How can a small helical protein grip a surface that is rich in carboxylates, built largely from loops, and only patchily nonpolar? This site on a bacterial Rieske domain-containing protein poses that problem. Its acidic side chains and exposed backbone are well served by water, so a binder has to repay the cost of every water molecule it displaces.

The target sequence: MADWVKVSEVGELAPGEKKQIDLDGIEVALFNVEGEYFCIEDICTHDGAPLCHGRFSGDEITCPRHGARFSVKTGAALCMPAVEPTETYPVKVEGTDIMIEIDL

The starting minibinder, 79 residues long: GLFGALDRVMASGERTSFTPDEEREMRRLAREELDPMPFSVLYAELKRRMKAVPKGSAKSKAYRLFLILLRDVARERRQ

Predicted starting complex, target first:
């Protein structure tokens, strides 16, 4: 059953910052793109590496292993060697709580 | 095949969690499959199977656990 889960607070993540959250073994990455929050699964679909350790620039995250780029907004794989998109999660802000909708 | 073996582990119980023995077996399967198949292929098939079953179902949770174990195995090999 999918539920809204608190993963951060507004003051914790400035524009251009990212954060990994572990939700029962599911790792997700939360990104602040110019004041708007996005969340994707923290996994490079090419080889399983965590994306959150990579370079975050604009609305793209670059996997630190082989340089595959992903859109943080849509999860889309933007270049080889990745082909499959990563999963995305809806984000909402309630008060100061940043919440995602995820099926745990 | 691999996913048939995974379905048999699920058929032994209707659960949202697994025993240590069941997790050990799933991790063994992940190690056996990852060598002949790239992570990307296994990841894509697993996501396809997860979307084909009801959210929150026992099968959905088994596929999720297997994805977690597969990810962990892949990361172990990257050192």
């Amino acid at each position: 059953m999918a539920d809204w889960v608190k993963v951060s607070e507004v003051g914790e993540l400035a524009p251009g910052e990212k954060k990994q959250i572990d939700l029962d073994g599911i790792e997700v990455a939360l990104f602040n793109v110019e004041g708007e929050y996005f969340c994707i699964e923290d996994i490079c679909t090419h080889d399983g590496a965590p994306l959150c350790h990579g370079r975050f620039s604009g609305d793209e995250i670059t996997c630190p292993r082989h340089g595959a780029r992903f859109s943080v907004k849509t999860g889309a794989a933007l270049c080889m060697p990745a082909v499959e998109p990563t999963e995305t999660y809806p984000v909402k802000v309630e008060g100061t709580d940043i919440m995602i909708e995820i099926d745990l | 095949g691999l996913f048939g073996a995974l379905d048999r582990v699920m058929a032994s119980g209707e659960r949202t969690s697994f025993t240590p023995d069941e997790e050990r077996e799933m991790r063994r399967l992940a190690r056996e499959e990852l060598d002949p198949m790239p992570f990307s292929v296994l990841y894509a098939e697993l996501k396809r199977r997860m979307k084909a079953v009801p959210k929150g179902s026992a099968k959905s949770k088994a596929y999720r656990l297997f994805l977690i174990l597969l990810r962990d195995v892949a990361r172990e090999r990257r050192q």

All structures and binding outcomes here are computed predictions, not measurements. The binder meets the target with helices 3 and 4 and the loop between them. Each design edits the baseline, meaning the best binder so far, and is compared with it.

## Design 1: R78M

Is the R78M variant a weaker or stronger partner for the target? Stronger, by prediction. On helix 4, R78 forms a salt bridge with target D47 but also lies against the positive target R65. Methionine gives up that bridge and a backbone hydrogen bond to R65, and rests against target D47, A49 and R65. Relief of charge repulsion probably outweighs the losses. Binder R64 also gains a hydrogen bond to the backbone of target D103. R78M joins the baseline.

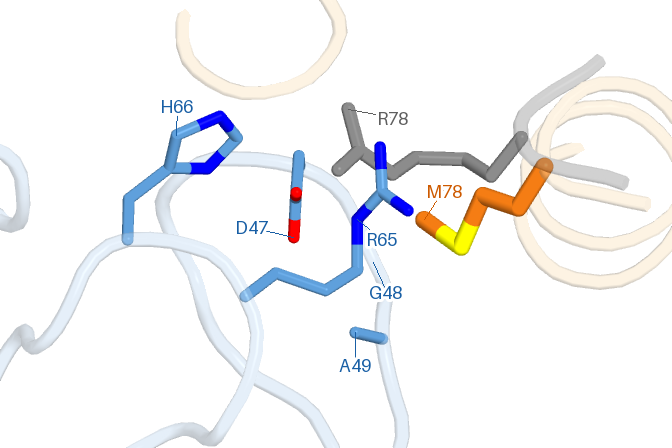
R78M beside target D47, A49 and R65, with the old side chain gray, the new one orange and target residues blue. These views use one predicted model apiece and draw its polar contacts as dashes; some don't hold up in repeat predictions, and the text doesn't count them.

## Design 2: G56Y+M78K

Does G56Y+M78K help or hurt? It hurts predicted binding. In the binder's loop, tyrosine trades glycine's backbone hydrogen bond to target D103 for contact with target M1, A2 and D103. K78 returns a positive charge beside target R65 and loses touch with D47 and A49. Renewed repulsion is plausible, but either edit could be responsible.

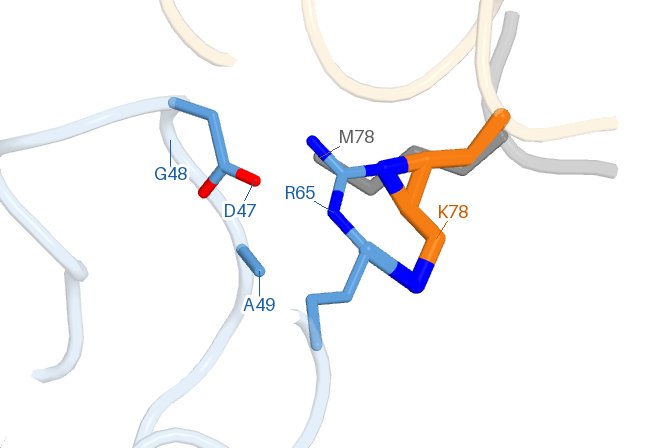
M78K beside target D47, A49 and R65.

## Design 3: F39N+K55H

Would the binder bind better or worse after F39N+K55H? Far worse, the prediction says. On helix 3, F39 lies against target I43 and the loop from T45 to G48, whereas the binder's loop residue K55 only grazes target D103. The edited binder cannot be placed reliably on the target. Losing the ring is the likelier cause, though the pair does not isolate it.

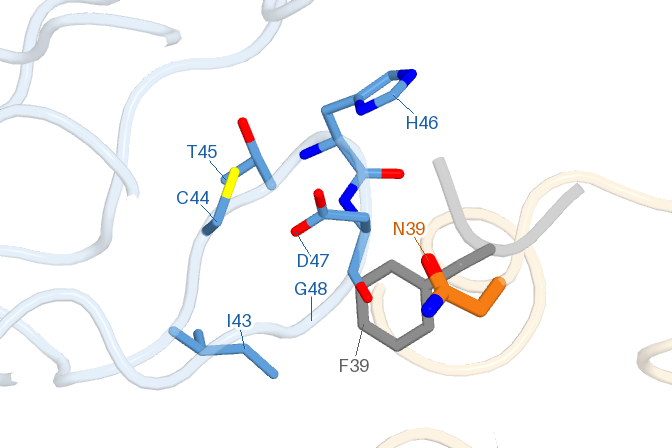
F39N with the target loop from I43 to G48.

## Design 4: R75A

Does R75A make a weaker or stronger partner? A much weaker one, as modelled. From helix 4, R75 forms a salt bridge with target E27, hydrogen bonds to the backbone of D42 and G48, and leans on P50. Alanine keeps none of this. Binder R71 takes over those polar partners but gives up its own bond to target G25, suggesting that one arginine cannot do the work of both.

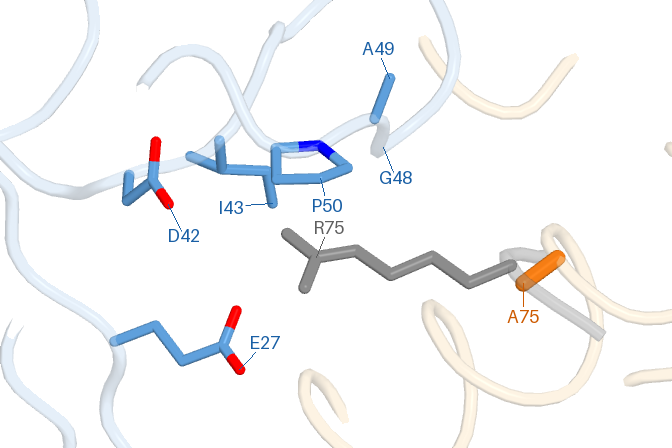
R75A with target E27, D42, G48 and P50.

## Design 5: M50R

Does M50R help or hurt? Neither, by prediction. M50, on helix 3, has no lasting contact with the target. Arginine reaches target D103, forming a salt bridge and a hydrogen bond to its backbone, and binder K55 and S60 engage D103 too. However, binder S40 loses its backbone bond to target H46, and binder Y43 slips off target T45 and E84. The gains and losses may cancel, and the baseline stays as it is.

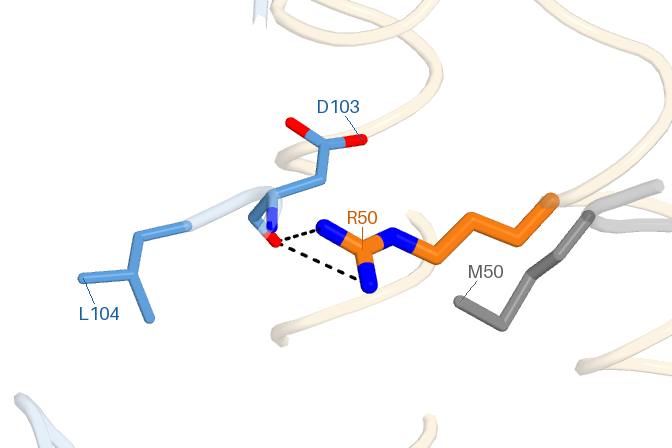
M50R near target D103 and L104.

## Design 6: S40W+M78W

Is binding expected to be better or worse after S40W+M78W? Worse. On helix 3, W40 exchanges serine's contact and backbone bond with target H46 for packing against I43, T45 and E84. W78 touches only target R65. Binder F39 and Y43 both lose target T45, despite new salt bridges farther along the binder. The large rings may disturb the fit, but their effects cannot be separated.

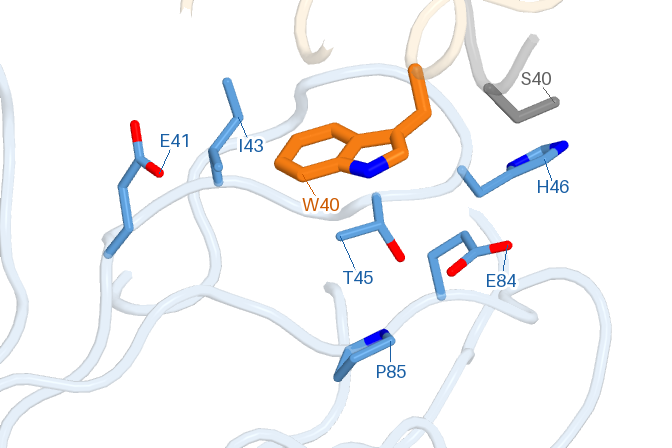
S40W with target I43, T45, H46 and E84.

## Design 7: K55L

Is the K55L variant a weaker or stronger partner? Apparently neither, in the model. The loop lysine only brushes target D103, and leucine settles against the same residue. The charge seems to contribute little here, even near a carboxylate. The edit is not kept.

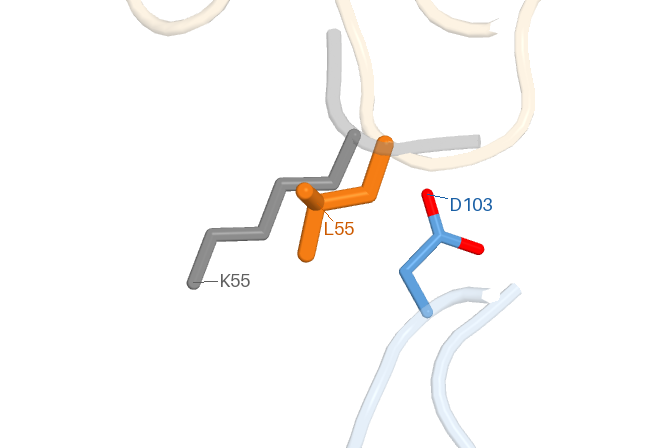
K55L beside target D103.

## Design 8: M78Y

Does M78Y help or hurt? It is predicted to hurt. Tyrosine keeps contact with target A49 and R65 but not D47, and binder S40 loses its backbone bond to target H46. Since tyrosine is also uncharged, neutrality alone seems insufficient. A flexible methionine may follow this surface better than a rigid ring.

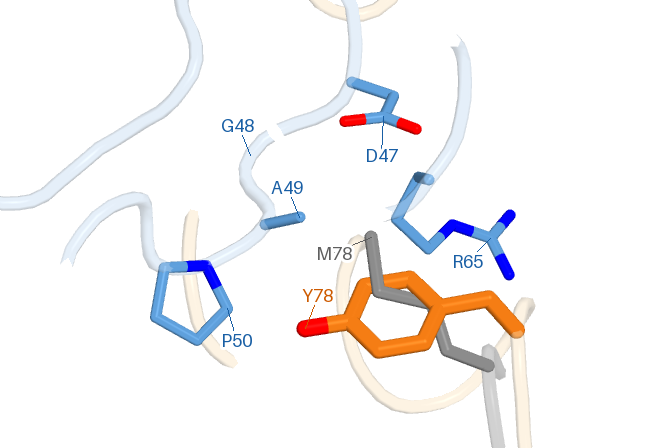
M78Y with target D47, A49 and R65.

## Design 9: A44N+R75S

Would the binder bind better or worse after A44N+R75S? Much worse, as computed. On helix 3, N44 loses alanine's contact with target E84. S75 gives up the whole arginine network and merely skims target R65. The binder shifts, with its R64 engaging target D24 and its S40 leaving target H46. The R75A result suggests that losing R75 could suffice, leaving the role of A44N open.

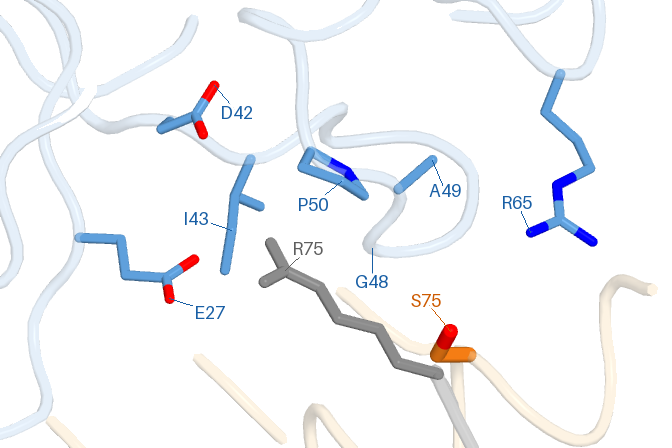
R75S with target E27, D42, G48, P50 and R65.

## Design 10: R64S+M78Y

Is the R64S+M78Y variant a weaker or stronger partner? Weaker, by prediction. On helix 4, R64 lies against target I26 and L104 and bonds to the backbone of D103, while serine makes no stable contact. Y78 here touches target D47 and R65, with a backbone hydrogen bond to the latter. Because M78Y is unfavorable alone, the cost of R64S remains uncertain.

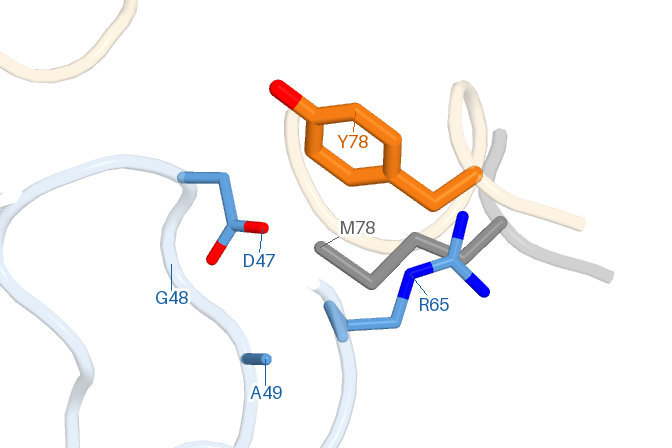
M78Y beside target D47, G48, A49 and R65.

## Design 11: F39T

Does F39T help or hurt? It hurts badly in the prediction. With threonine replacing the ring that spans target I43 and T45 through G48, no dependable bound arrangement emerges. This single edit isolates the importance of F39. A short, branched side chain probably cannot cover and shield the loop as phenylalanine does.

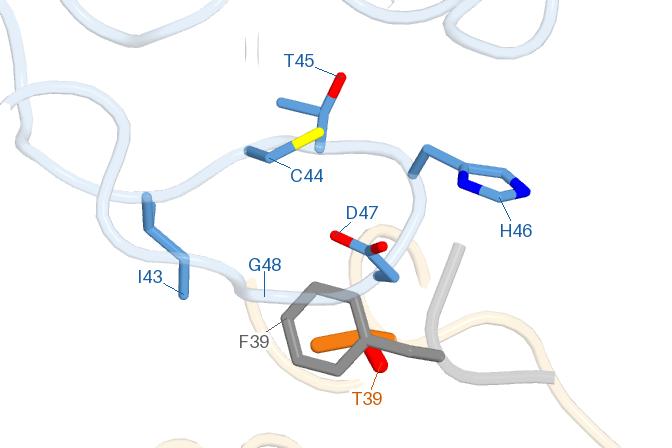
F39T with target I43, T45, H46, D47 and G48.

## Design 12: R71M

Would binding be better or worse after R71M? Worse, as modelled. On helix 4, R71 donates a hydrogen bond to the backbone of target G25 and lies along E27 and I43. Methionine retains only the I43 contact. It can mimic arginine's nonpolar stem, so the missing polar tip probably explains the loss.

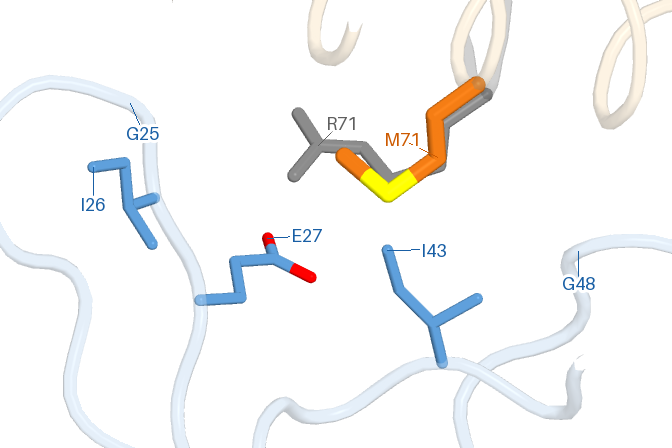
R71M with target G25, E27 and I43.

## Design 13: R71F

Is the R71F variant a weaker or stronger partner? Far weaker, the model suggests. Phenylalanine touches target E41 and I43 but cannot hydrogen bond to G25. Binder S40 also leaves target H46, and binder Y43 leaves target E84. The ring seems to add a poor fit to the loss of the polar tip, which would explain why it fares worse than methionine.

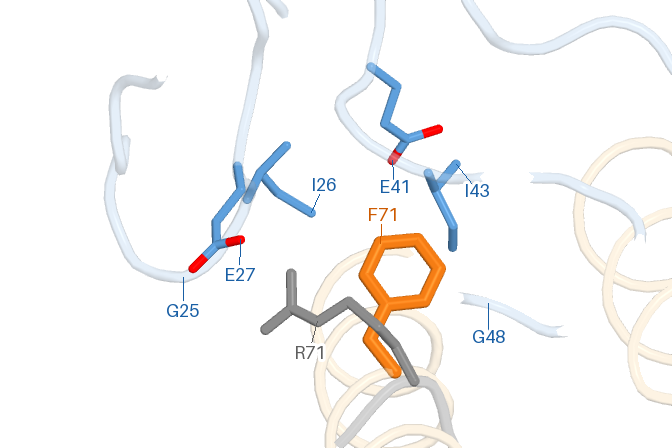
R71F with target G25, E27, E41 and I43.

## Design 14: F39A+R71K

Does F39A+R71K help or hurt? It severely hurts predicted binding. Alanine removes the ring that covers the target loop, while lysine keeps the charge near target E27 but lacks arginine's broad hydrogen-bonding head. There is no trustworthy complex from which to read new contacts. Given F39T, losing the ring may be enough, so this says little about lysine at position 71.

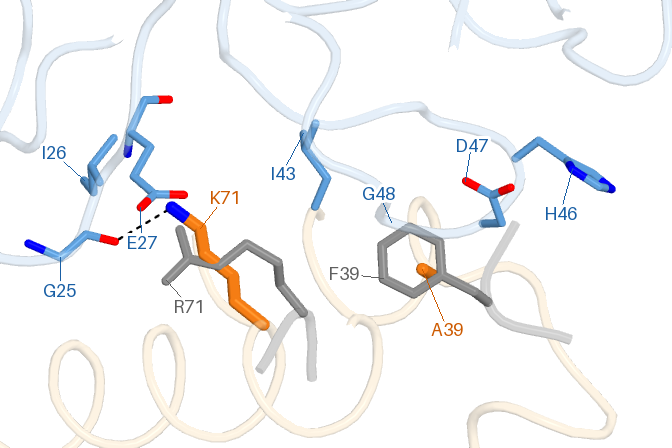
F39A+R71K with target G25, E27, I43 and H46.

## Design 15: M50R+A62I

Would the binder bind better or worse after M50R+A62I? Better, by prediction. R50 again forms a salt bridge and a hydrogen bond with target D103, and binder K55 gains a backbone bond to target M1. Position 62, on helix 4, has no persistent target contact as either alanine or isoleucine.

Since M50R alone is neutral, A62I appears to make the difference, by itself or together with R50. It may improve packing within the binder, but the contacts do not establish this. Both edits join the baseline.

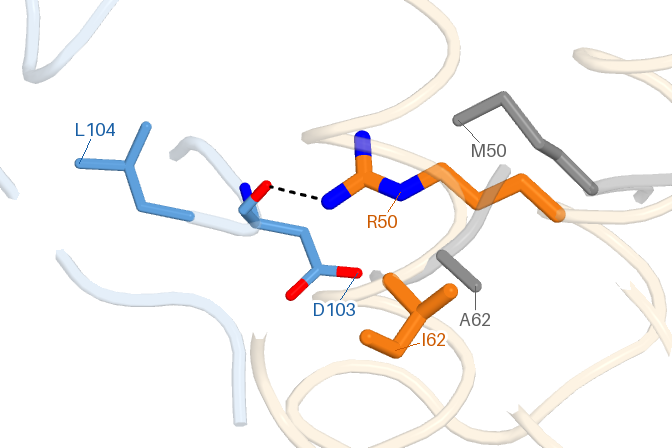
M50R+A62I with target D103 and L104.

## Design 16: A74R

Is the A74R variant a weaker or stronger partner? Neither, as far as the prediction shows. On helix 4, alanine scarcely reaches target D47. Arginine lies against it and bonds to its backbone, but also brings positive charge near target R65, while binder F39 loses target T45. These costs may offset the new bond, and the edit is left behind.

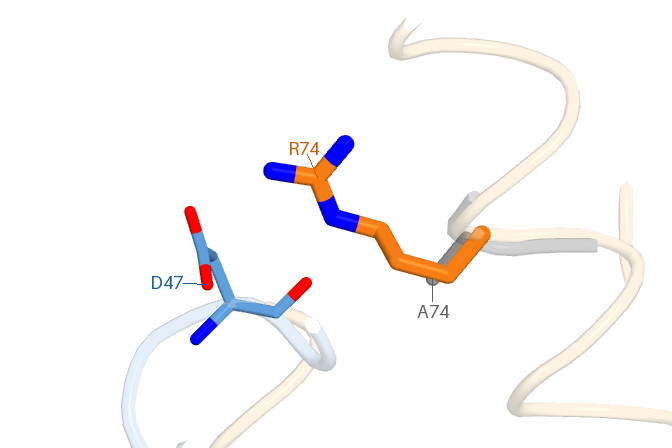
A74R beside target D47.

## Design 17: P36V

Does P36V help or hurt? It helps, in the model. Neither proline nor valine at this helix 2 position holds a contact with the target, so the interface offers no direct explanation. Replacing proline frees the backbone and restores an amide hydrogen, which might help seat the nearby binder F39. P36V joins the baseline.

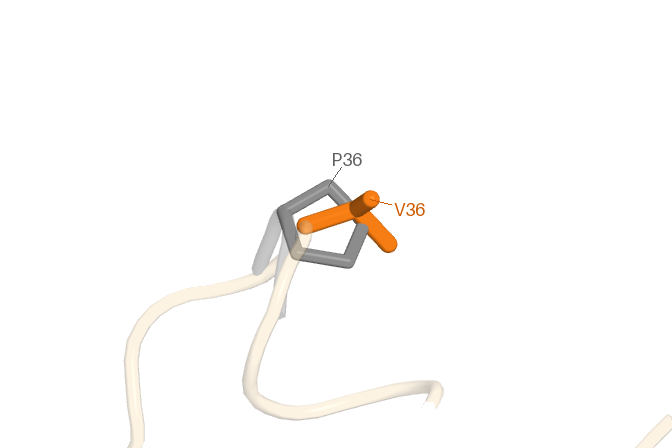
P36V, with no target residue close enough to be drawn.

## Design 18: K47V

Would the binder bind better or worse after K47V? Neither, as predicted binding is similar. On helix 3, K47 forms salt bridges with target E41 and E87. Valine merely touches E87, but binder K51 picks up a salt bridge to that residue and may compensate. The baseline keeps K47.

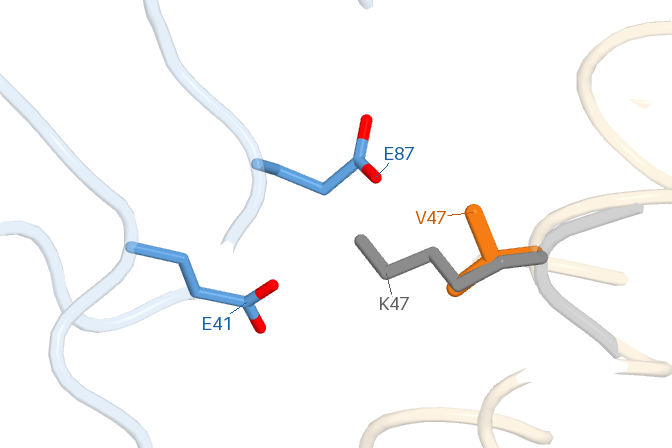
K47V with target E41 and E87.

## The best design and what the target wants

The best design is R78M+M50R+A62I+P36V, which is predicted to bind far better than the start, with a confidently modelled interface.

Its sequence: GLFGALDRVMASGERTSFTPDEEREMRRLAREELDVMPFSVLYAELKRRRKAVPKGSAKSKIYRLFLILLRDVARERMQ

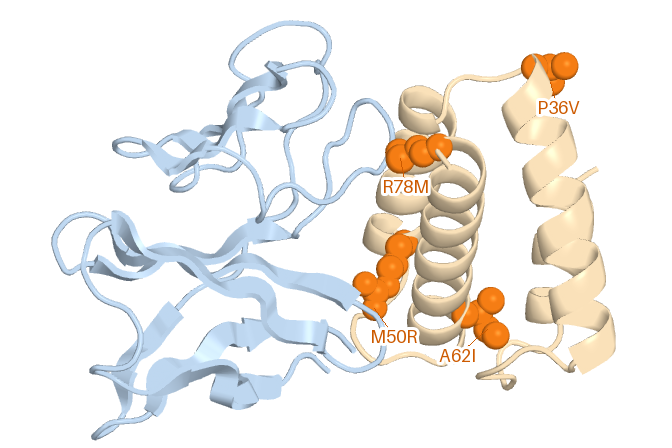
The whole final complex, with the target pale blue, the binder pale orange and the side chains that differ from the start as orange spheres.

The predictions favor an interface carried by binder F39, R71 and R75. Position 39 wants a broad aromatic face over the target loop from I43 to G48, and every design with a smaller residue there loses its reliable placement. Position 75 wants arginine's reach to target E27 and the backbone of D42 and G48. Position 71 favors arginine, which bonds to the backbone of target G25, over methionine and especially phenylalanine.

Although the site is acidic, positive charge is not favored everywhere. Beside target R65, binder position 78 does best with flexible, neutral methionine, and designs with a cation or a ring there fare worse. Removing the charge at binder position 47 or 55, or adding one at 50 or 74 alone, changes predicted binding little. The predictions also favor V36, and I62 in the company of R50, although neither V36 nor I62 steadily touches the target. Above all, they argue against shrinking F39, shortening R75 or making position 71 nonpolar.